# Side-chain swaps in an antibody Fv against a Salinarchaeum protein

The target was the halobacterial output domain-containing protein from Salinarchaeum.

Target sequence: MGDNGATPASVRVVRSLADAQGMDPSELTFRLGDVIDTDALDAMAAHDGNGWELSFEVEDHEVRVVPGEPIVVDGTEYH

Starting Fv: VH: EVKLHQSGAELVNPGASVKISCKAPGYTFTNFLMEWVKQRPGHGLEWIGEIYLKNGKTNYNEKFKDKATFTADTSSNTAYMQLSSLTSDDSAVYYCAKGPFKYWGQGTTVTVSS VL: DIELTQSPSSMYASLGERVTITCKASQDIYDFVNWFQQKPGKSPKTLIYHSDKLADGVPSRFSGSGSGQDYSLIISSLEFEDMGIYYCLQHLYLPFTFGGGTKLELK

Binding was never measured; every structure and outcome described here came from computational prediction.

Variant 1. The swap H:P100G gave a better predicted binder than the starting design (H: and L: mark the binder's heavy and light chains, each numbered sequentially). In CDR-H3, the proline had rested against target S26, whereas glycine formed a main-chain to main-chain hydrogen bond with it. Glycine has the amide hydrogen that proline lacks and far more freedom to turn, and either could have allowed this bond. H:Y52 also traded its hydrogen bond to target E59 for contact with target F30 and hydrogen bonds to the target's R31 backbone and D34. This variant became the parent, the best design so far and the base for further swaps.

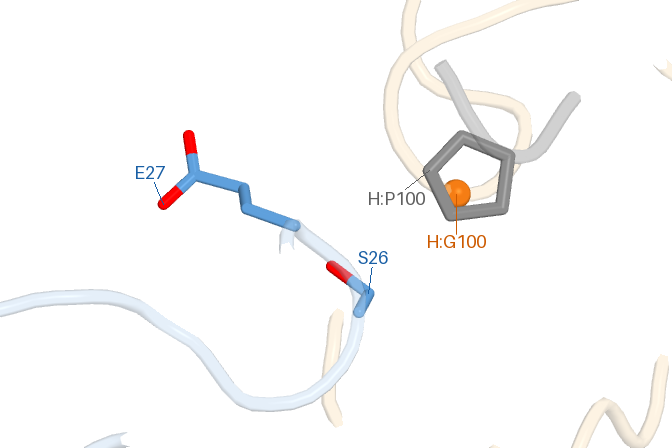
H:P100G beside target S26 and E27, with the old side chain in gray, the new one in orange and target residues in blue. Only one of the repeated predictions is pictured each time, with dashes for its possible hydrogen bonds; the text goes by what most predictions agree on, which may be fewer bonds.

Variant 2. L:Y30I was predicted to weaken binding greatly. In the parent, this CDR-L1 tyrosine lay across target T7, P8 and V11, while its backbone hydrogen-bonded to target R15. With isoleucine, the binder could not be placed reliably, so there were no new contacts to interpret. A short, branched side chain probably could not cover this patch as a flat ring did. The tyrosine stayed.

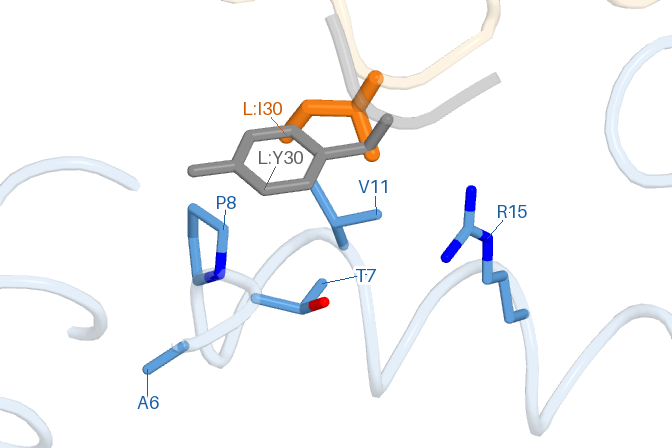
L:Y30I with target A6, T7, P8, V11 and R15.

Variant 3. H:E35P+H:G99R ranked lower than the parent and was dropped. H:E35, in CDR-H1, had formed a salt bridge with target R31, and proline made no lasting contact in its place. In CDR-H3, glycine had only grazed target S26, while the new arginine hydrogen-bonded to the backbone of target L28. L:L94 gained contact with target R31, but H:E50 lost its packing there, and H:Y52 let go of target F30 and the R31 backbone. Removing a charge partner of target R31 was a plausible cost, though the two swaps were not separated here.

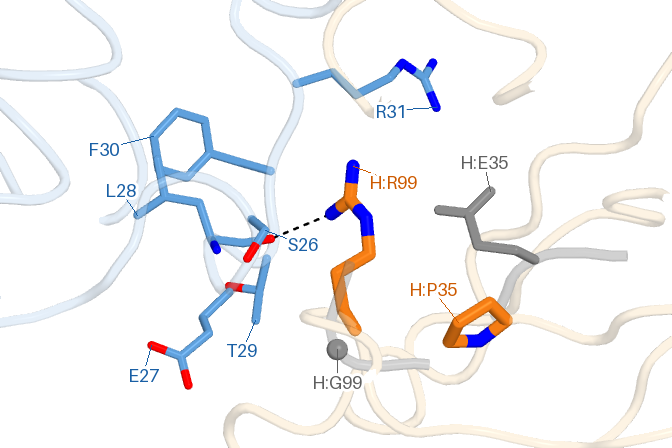
H:E35P+H:G99R with the target stretch from S26 to R31.

Variant 4. L:Y30L+L:Y49S made a far poorer predicted binder, and neither swap was kept. Two tyrosines went at once: L:Y30 from the target's T7, P8 and V11 patch, and the framework residue L:Y49 from beside target D24. No trustworthy arrangement of the complex emerged. The result agreed with variant 2 in suggesting that an aliphatic side chain could not replace the ring of L:Y30, but L:Y49S may also have contributed.

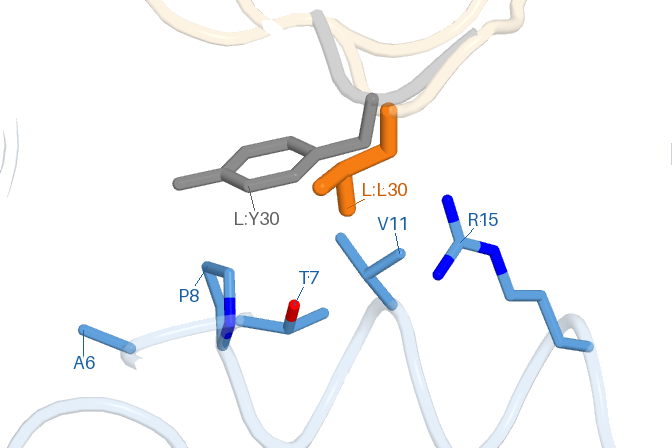
L:Y30L laid onto the parent's pose, near target T7, P8, V11 and R15.

Variant 5. H:K57R+L:H91N was predicted to strengthen binding. In CDR-H2, arginine preserved the lysine's salt bridge to target D34, though not its close packing. In CDR-L3, histidine had sat against target S26, which the smaller asparagine only brushed. H:Y52 shifted onto target T29, giving up its contacts with target F30, R31 and D34. These contacts did not readily explain the gain, and neither swap could be credited alone. Both passed into the new parent.

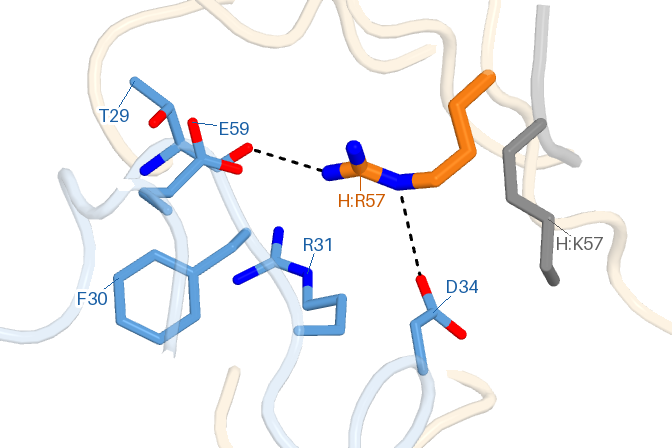
H:K57R with target T29, F30, R31, D34 and E59.

Variant 6. With H:N31D+H:N59I, predicted binding diminished. The CDR-H1 aspartate made fuller contact with target T29 than asparagine had, and H:K54 gained a salt bridge to target E59. In CDR-H2, however, the hydrogen bond from H:N59 to target D34 disappeared, leaving isoleucine just within reach of target R31 and D34. An isoleucine side chain cannot donate a hydrogen bond to a carboxylate, and that loss may have outweighed the gains. The parent was retained.

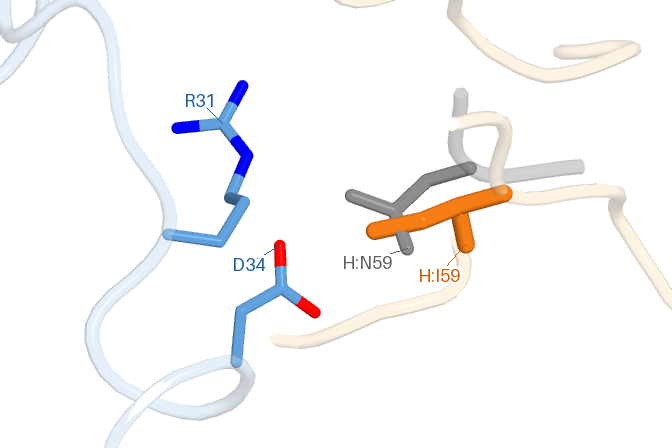
H:N59I next to target R31 and D34.

Variant 7. H:L33M+H:G99R was a poorer predicted binder and was set aside. Methionine in CDR-H1 leaned on target T29 as leucine had. The arginine lay along target E27, which glycine had scarcely reached, and hydrogen-bonded to the backbone of target L28. Although L:L94 gained contact with target R31, both H:E35 and H:E50 lost their salt bridges to it, and H:N59 lost its bond to target D34. Disruption of this polar network offered a likely explanation.

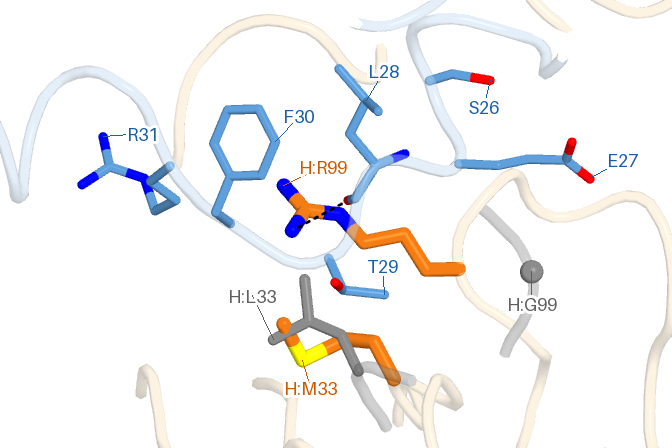
H:L33M+H:G99R along target residues S26 to R31.

Variant 8. H:G99R alone ranked lower, so glycine remained. Arginine again turned a marginal contact with target E27 into a close one and bonded to the backbone of target L28, this time with no losses elsewhere. The swap was therefore unfavorable by itself in this parent, for a reason the contacts did not reveal. One possibility was that confining a long, charged side chain and stripping away its water cost more than the new contacts returned.

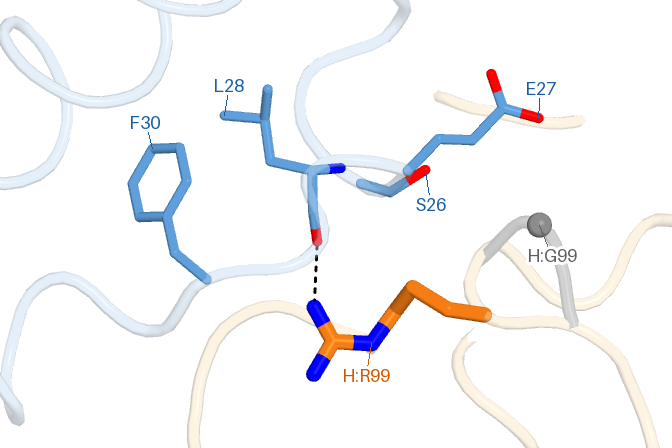
H:G99R with target S26, E27, L28 and F30.

Variant 9. H:Y52Q+L:D31E was predicted to boost binding. In CDR-H2, tyrosine had simply rested on target T29. Glutamine hydrogen-bonded to both the T29 backbone and E59 of the target and lay against target F30, a role suited to a flexible amide that can both donate and accept hydrogen bonds. In CDR-L1, aspartate had hardly reached R15 on a target helix, whereas glutamate, one carbon longer, formed a salt bridge with it. H:L33 also gained contact with target R31. Either swap or both could have supplied the improvement, and the pair became part of the parent.

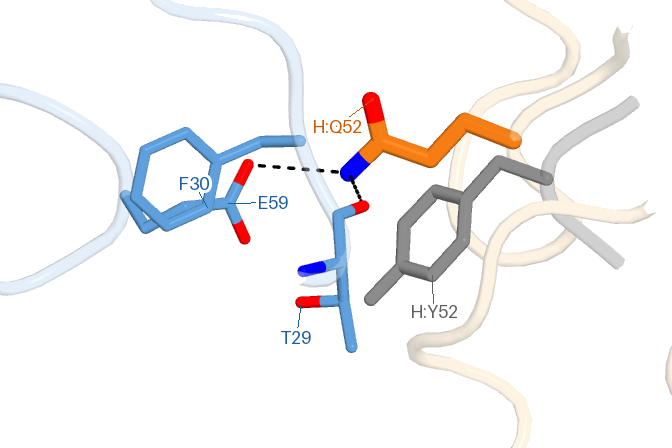
H:Y52Q among target T29, F30 and E59.

Variant 10. H:F32Y+H:G99R left predicted binding about the same and was not adopted. The CDR-H1 ring only skimmed target T29, with or without a hydroxyl. Where glycine had lightly touched target S26 and E27, arginine now lay against E27 and formed a salt bridge with it. H:N31 also settled onto target T29. The added contacts brought no evident net benefit.

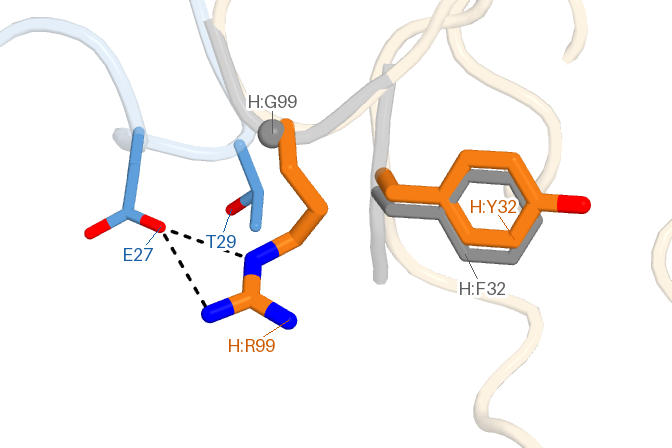
H:F32Y+H:G99R near target E27 and T29.

Variant 11. L:Y93F ranked about level with the parent, which stayed in place. This CDR-L3 tyrosine had been at the fringe of target P8 and V11, and phenylalanine made no consistent contact. The hydroxyl apparently mattered little at the edge of the interface.

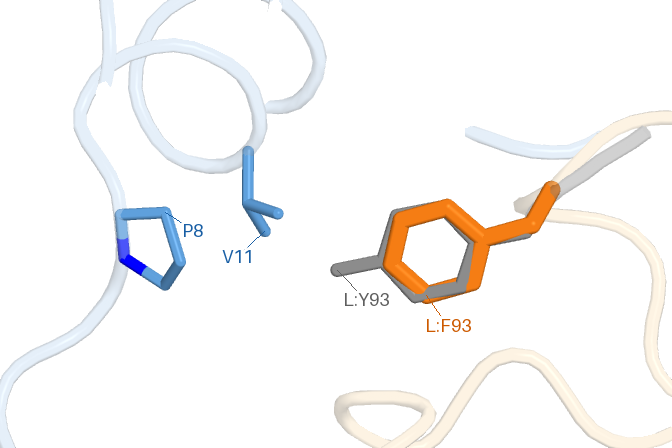
L:Y93F with target P8 and V11.

Variant 12. H:G99R, made alone in the current parent, had essentially no effect on predicted binding and was not kept. As in variant 10, glycine's slight contacts with target S26 and E27 gave way to packing and a salt bridge at E27. The same swap had ranked lower in variant 8, where it bonded to the target L28 backbone instead. Pairing the charge may have just repaid the cost of accommodating arginine. The comparison showed that a swap's effect could depend on the design receiving it.

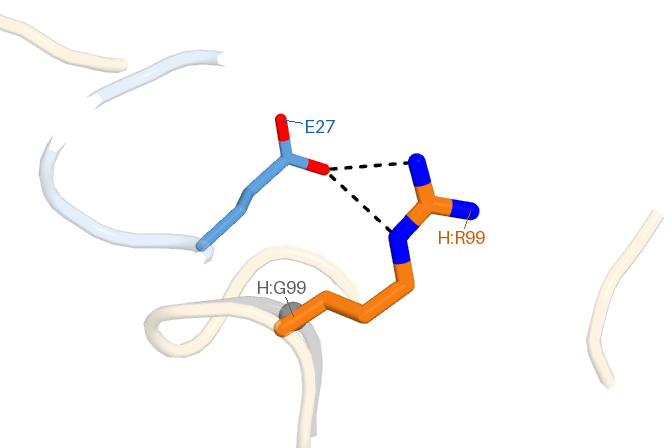
H:G99R beside target E27.

Variant 13. H:N59Y+L:L92F was predicted to diminish binding sharply and was discarded. Tyrosine lost the hydrogen bond that H:N59 had made to target D34 and found no stable replacement. In CDR-L3, phenylalanine still met target V11 as leucine had, but L:Y30 lost contact with target T7, and H:L33 and H:E50 no longer pressed against target R31. The bulkier rings may have disturbed the fit of both chains. As in variant 6, loss of H:N59 accompanied a decline, although neither variant isolated it.

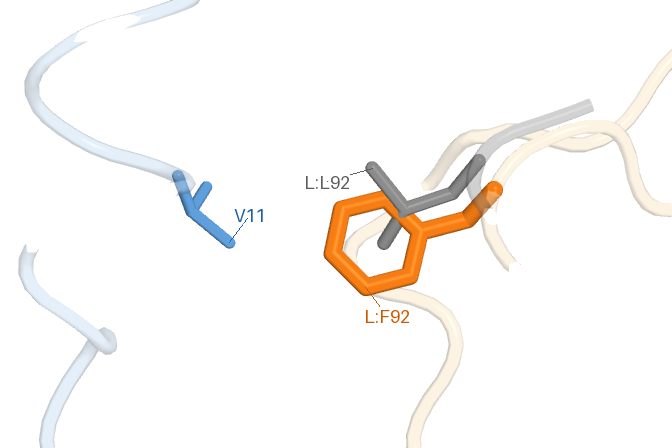
L:L92F next to target V11.

Variant 14. For H:G99R+L:S51A, the ranking was roughly unchanged, and the parent stood. Arginine once more lay against target E27 and formed the salt bridge that glycine could not. In CDR-L2, neither serine nor alanine engaged the target, consistent with an outcome like that of variant 12.

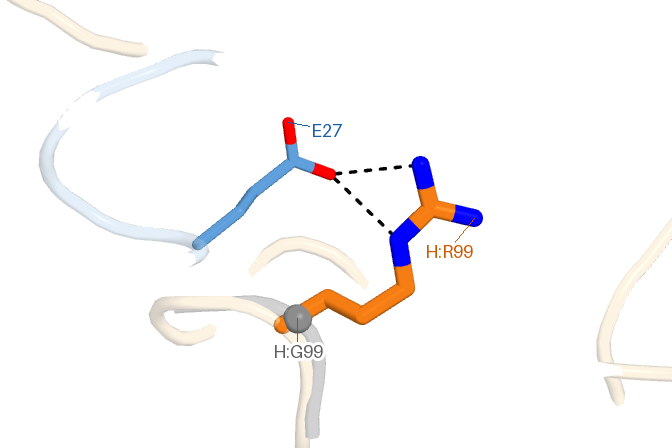
H:G99R shown with target E27.

Variant 15. L:Y30F gave a predicted binder comparable to the parent and did not replace it. Phenylalanine reproduced the tyrosine's contacts with target T7, P8 and V11, along with the hydrogen bond from its own backbone to target R15. Set against the large drop with isoleucine, and the one with leucine in a double swap, this suggested that the aromatic ring mattered and the hydroxyl was dispensable.

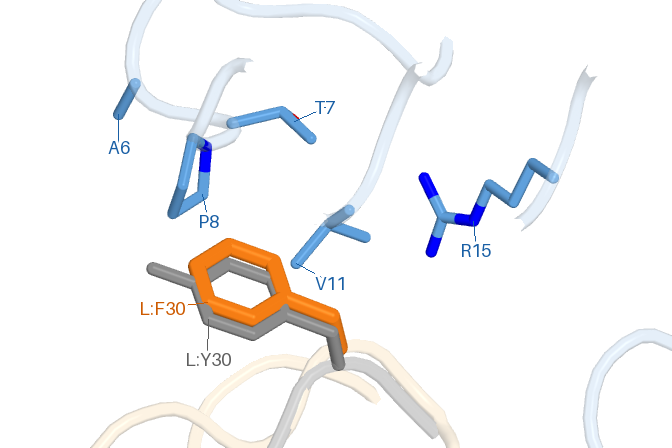
L:Y30F with target A6, T7, P8, V11 and R15.

Variant 16. L:S51A+L:A55E was predicted neither to strengthen nor to weaken binding appreciably. Both CDR-L2 positions lacked persistent target contact before and after, which probably explained why even an added charge made so little difference. Neither swap was carried forward.

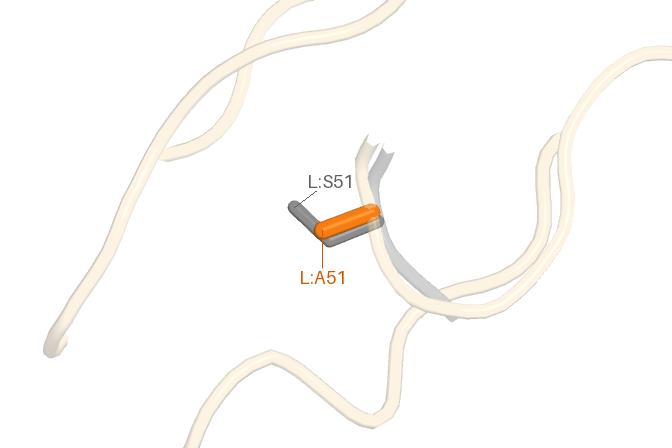
L:S51A, with no target residue close enough to be drawn.

Variant 17. H:R57K+L:Y30F ranked about the same as the parent, which was retained. Lysine lay against target D34 as arginine did in this parent, and phenylalanine again preserved the contacts of L:Y30. Since L:Y30F alone had been neutral, the two basic residues appeared interchangeable here. This hinted that L:H91N had contributed to the gain in variant 5, but the parent had changed since then and that swap was never made alone.

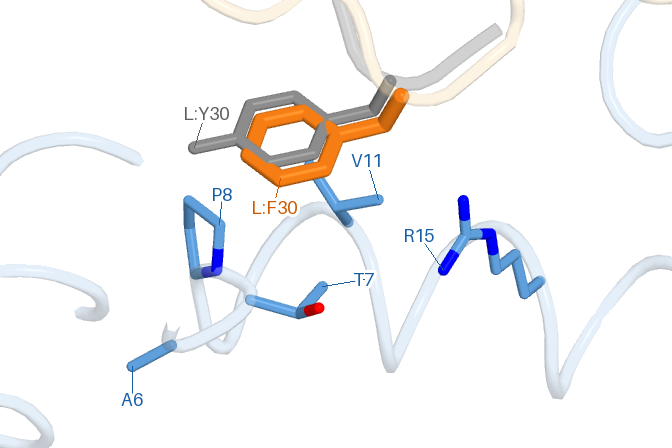
L:Y30F near target T7, P8, V11 and R15.

The best design overall was variant 9, which carried H:Y52Q+H:K57R+H:P100G+L:D31E+L:H91N relative to the start. It ranked far higher than the starting Fv, and its interface was predicted with confidence.

Final Fv: VH: EVKLHQSGAELVNPGASVKISCKAPGYTFTNFLMEWVKQRPGHGLEWIGEIQLKNGRTNYNEKFKDKATFTADTSSNTAYMQLSSLTSDDSAVYYCAKGGFKYWGQGTTVTVSS VL: DIELTQSPSSMYASLGERVTITCKASQDIYEFVNWFQQKPGKSPKTLIYHSDKLADGVPSRFSGSGSGQDYSLIISSLEFEDMGIYYCLQNLYLPFTFGGGTKLELK

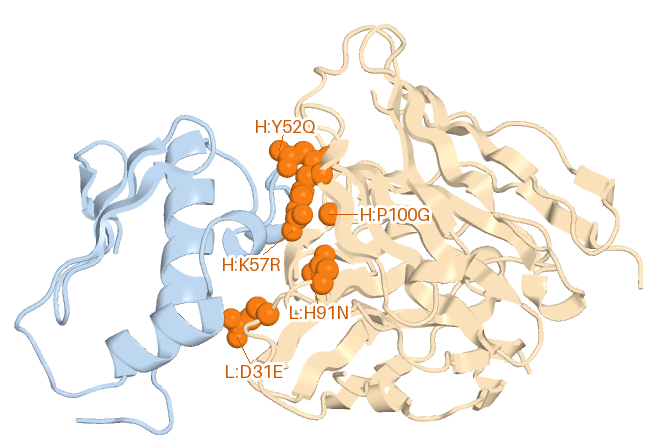
The whole final complex, with the target in pale blue, the binder in pale orange and the side chains that differ from the start as orange spheres.

On the light chain, the predictions favored an aromatic ring, tyrosine or phenylalanine, at L:30 over target T7, P8 and V11. Around it, the best design placed L:L92 against target V11 and L:F32 against target V14, P25 and S26, with L:E31 long enough to pair with target R15. L:Y49, L:H50 and L:K53 gathered around target D24.

On the heavy chain, they favored glycine over proline at H:100 and polar partners matched to the target's charges. The acids H:E35 and H:E50 paired with target R31, which was flanked by the hydrophobic H:L33 and L:F96. Target D34 met a hydrogen-bonding asparagine at H:59 and either lysine or arginine at H:57. The amide of H:Q52 linked the target's T29 backbone and E59, while H:K54 and H:K102 paired with target E59 and E27, respectively.

The predictions argued most directly against an aliphatic residue at L:30. With less certainty, because the swaps came in pairs, they disfavored replacing H:E35 or H:N59 and enlarging L:L92. Arginine at H:99 added contacts every time, yet was at best neutral for predicted binding, so nothing favored it over glycine.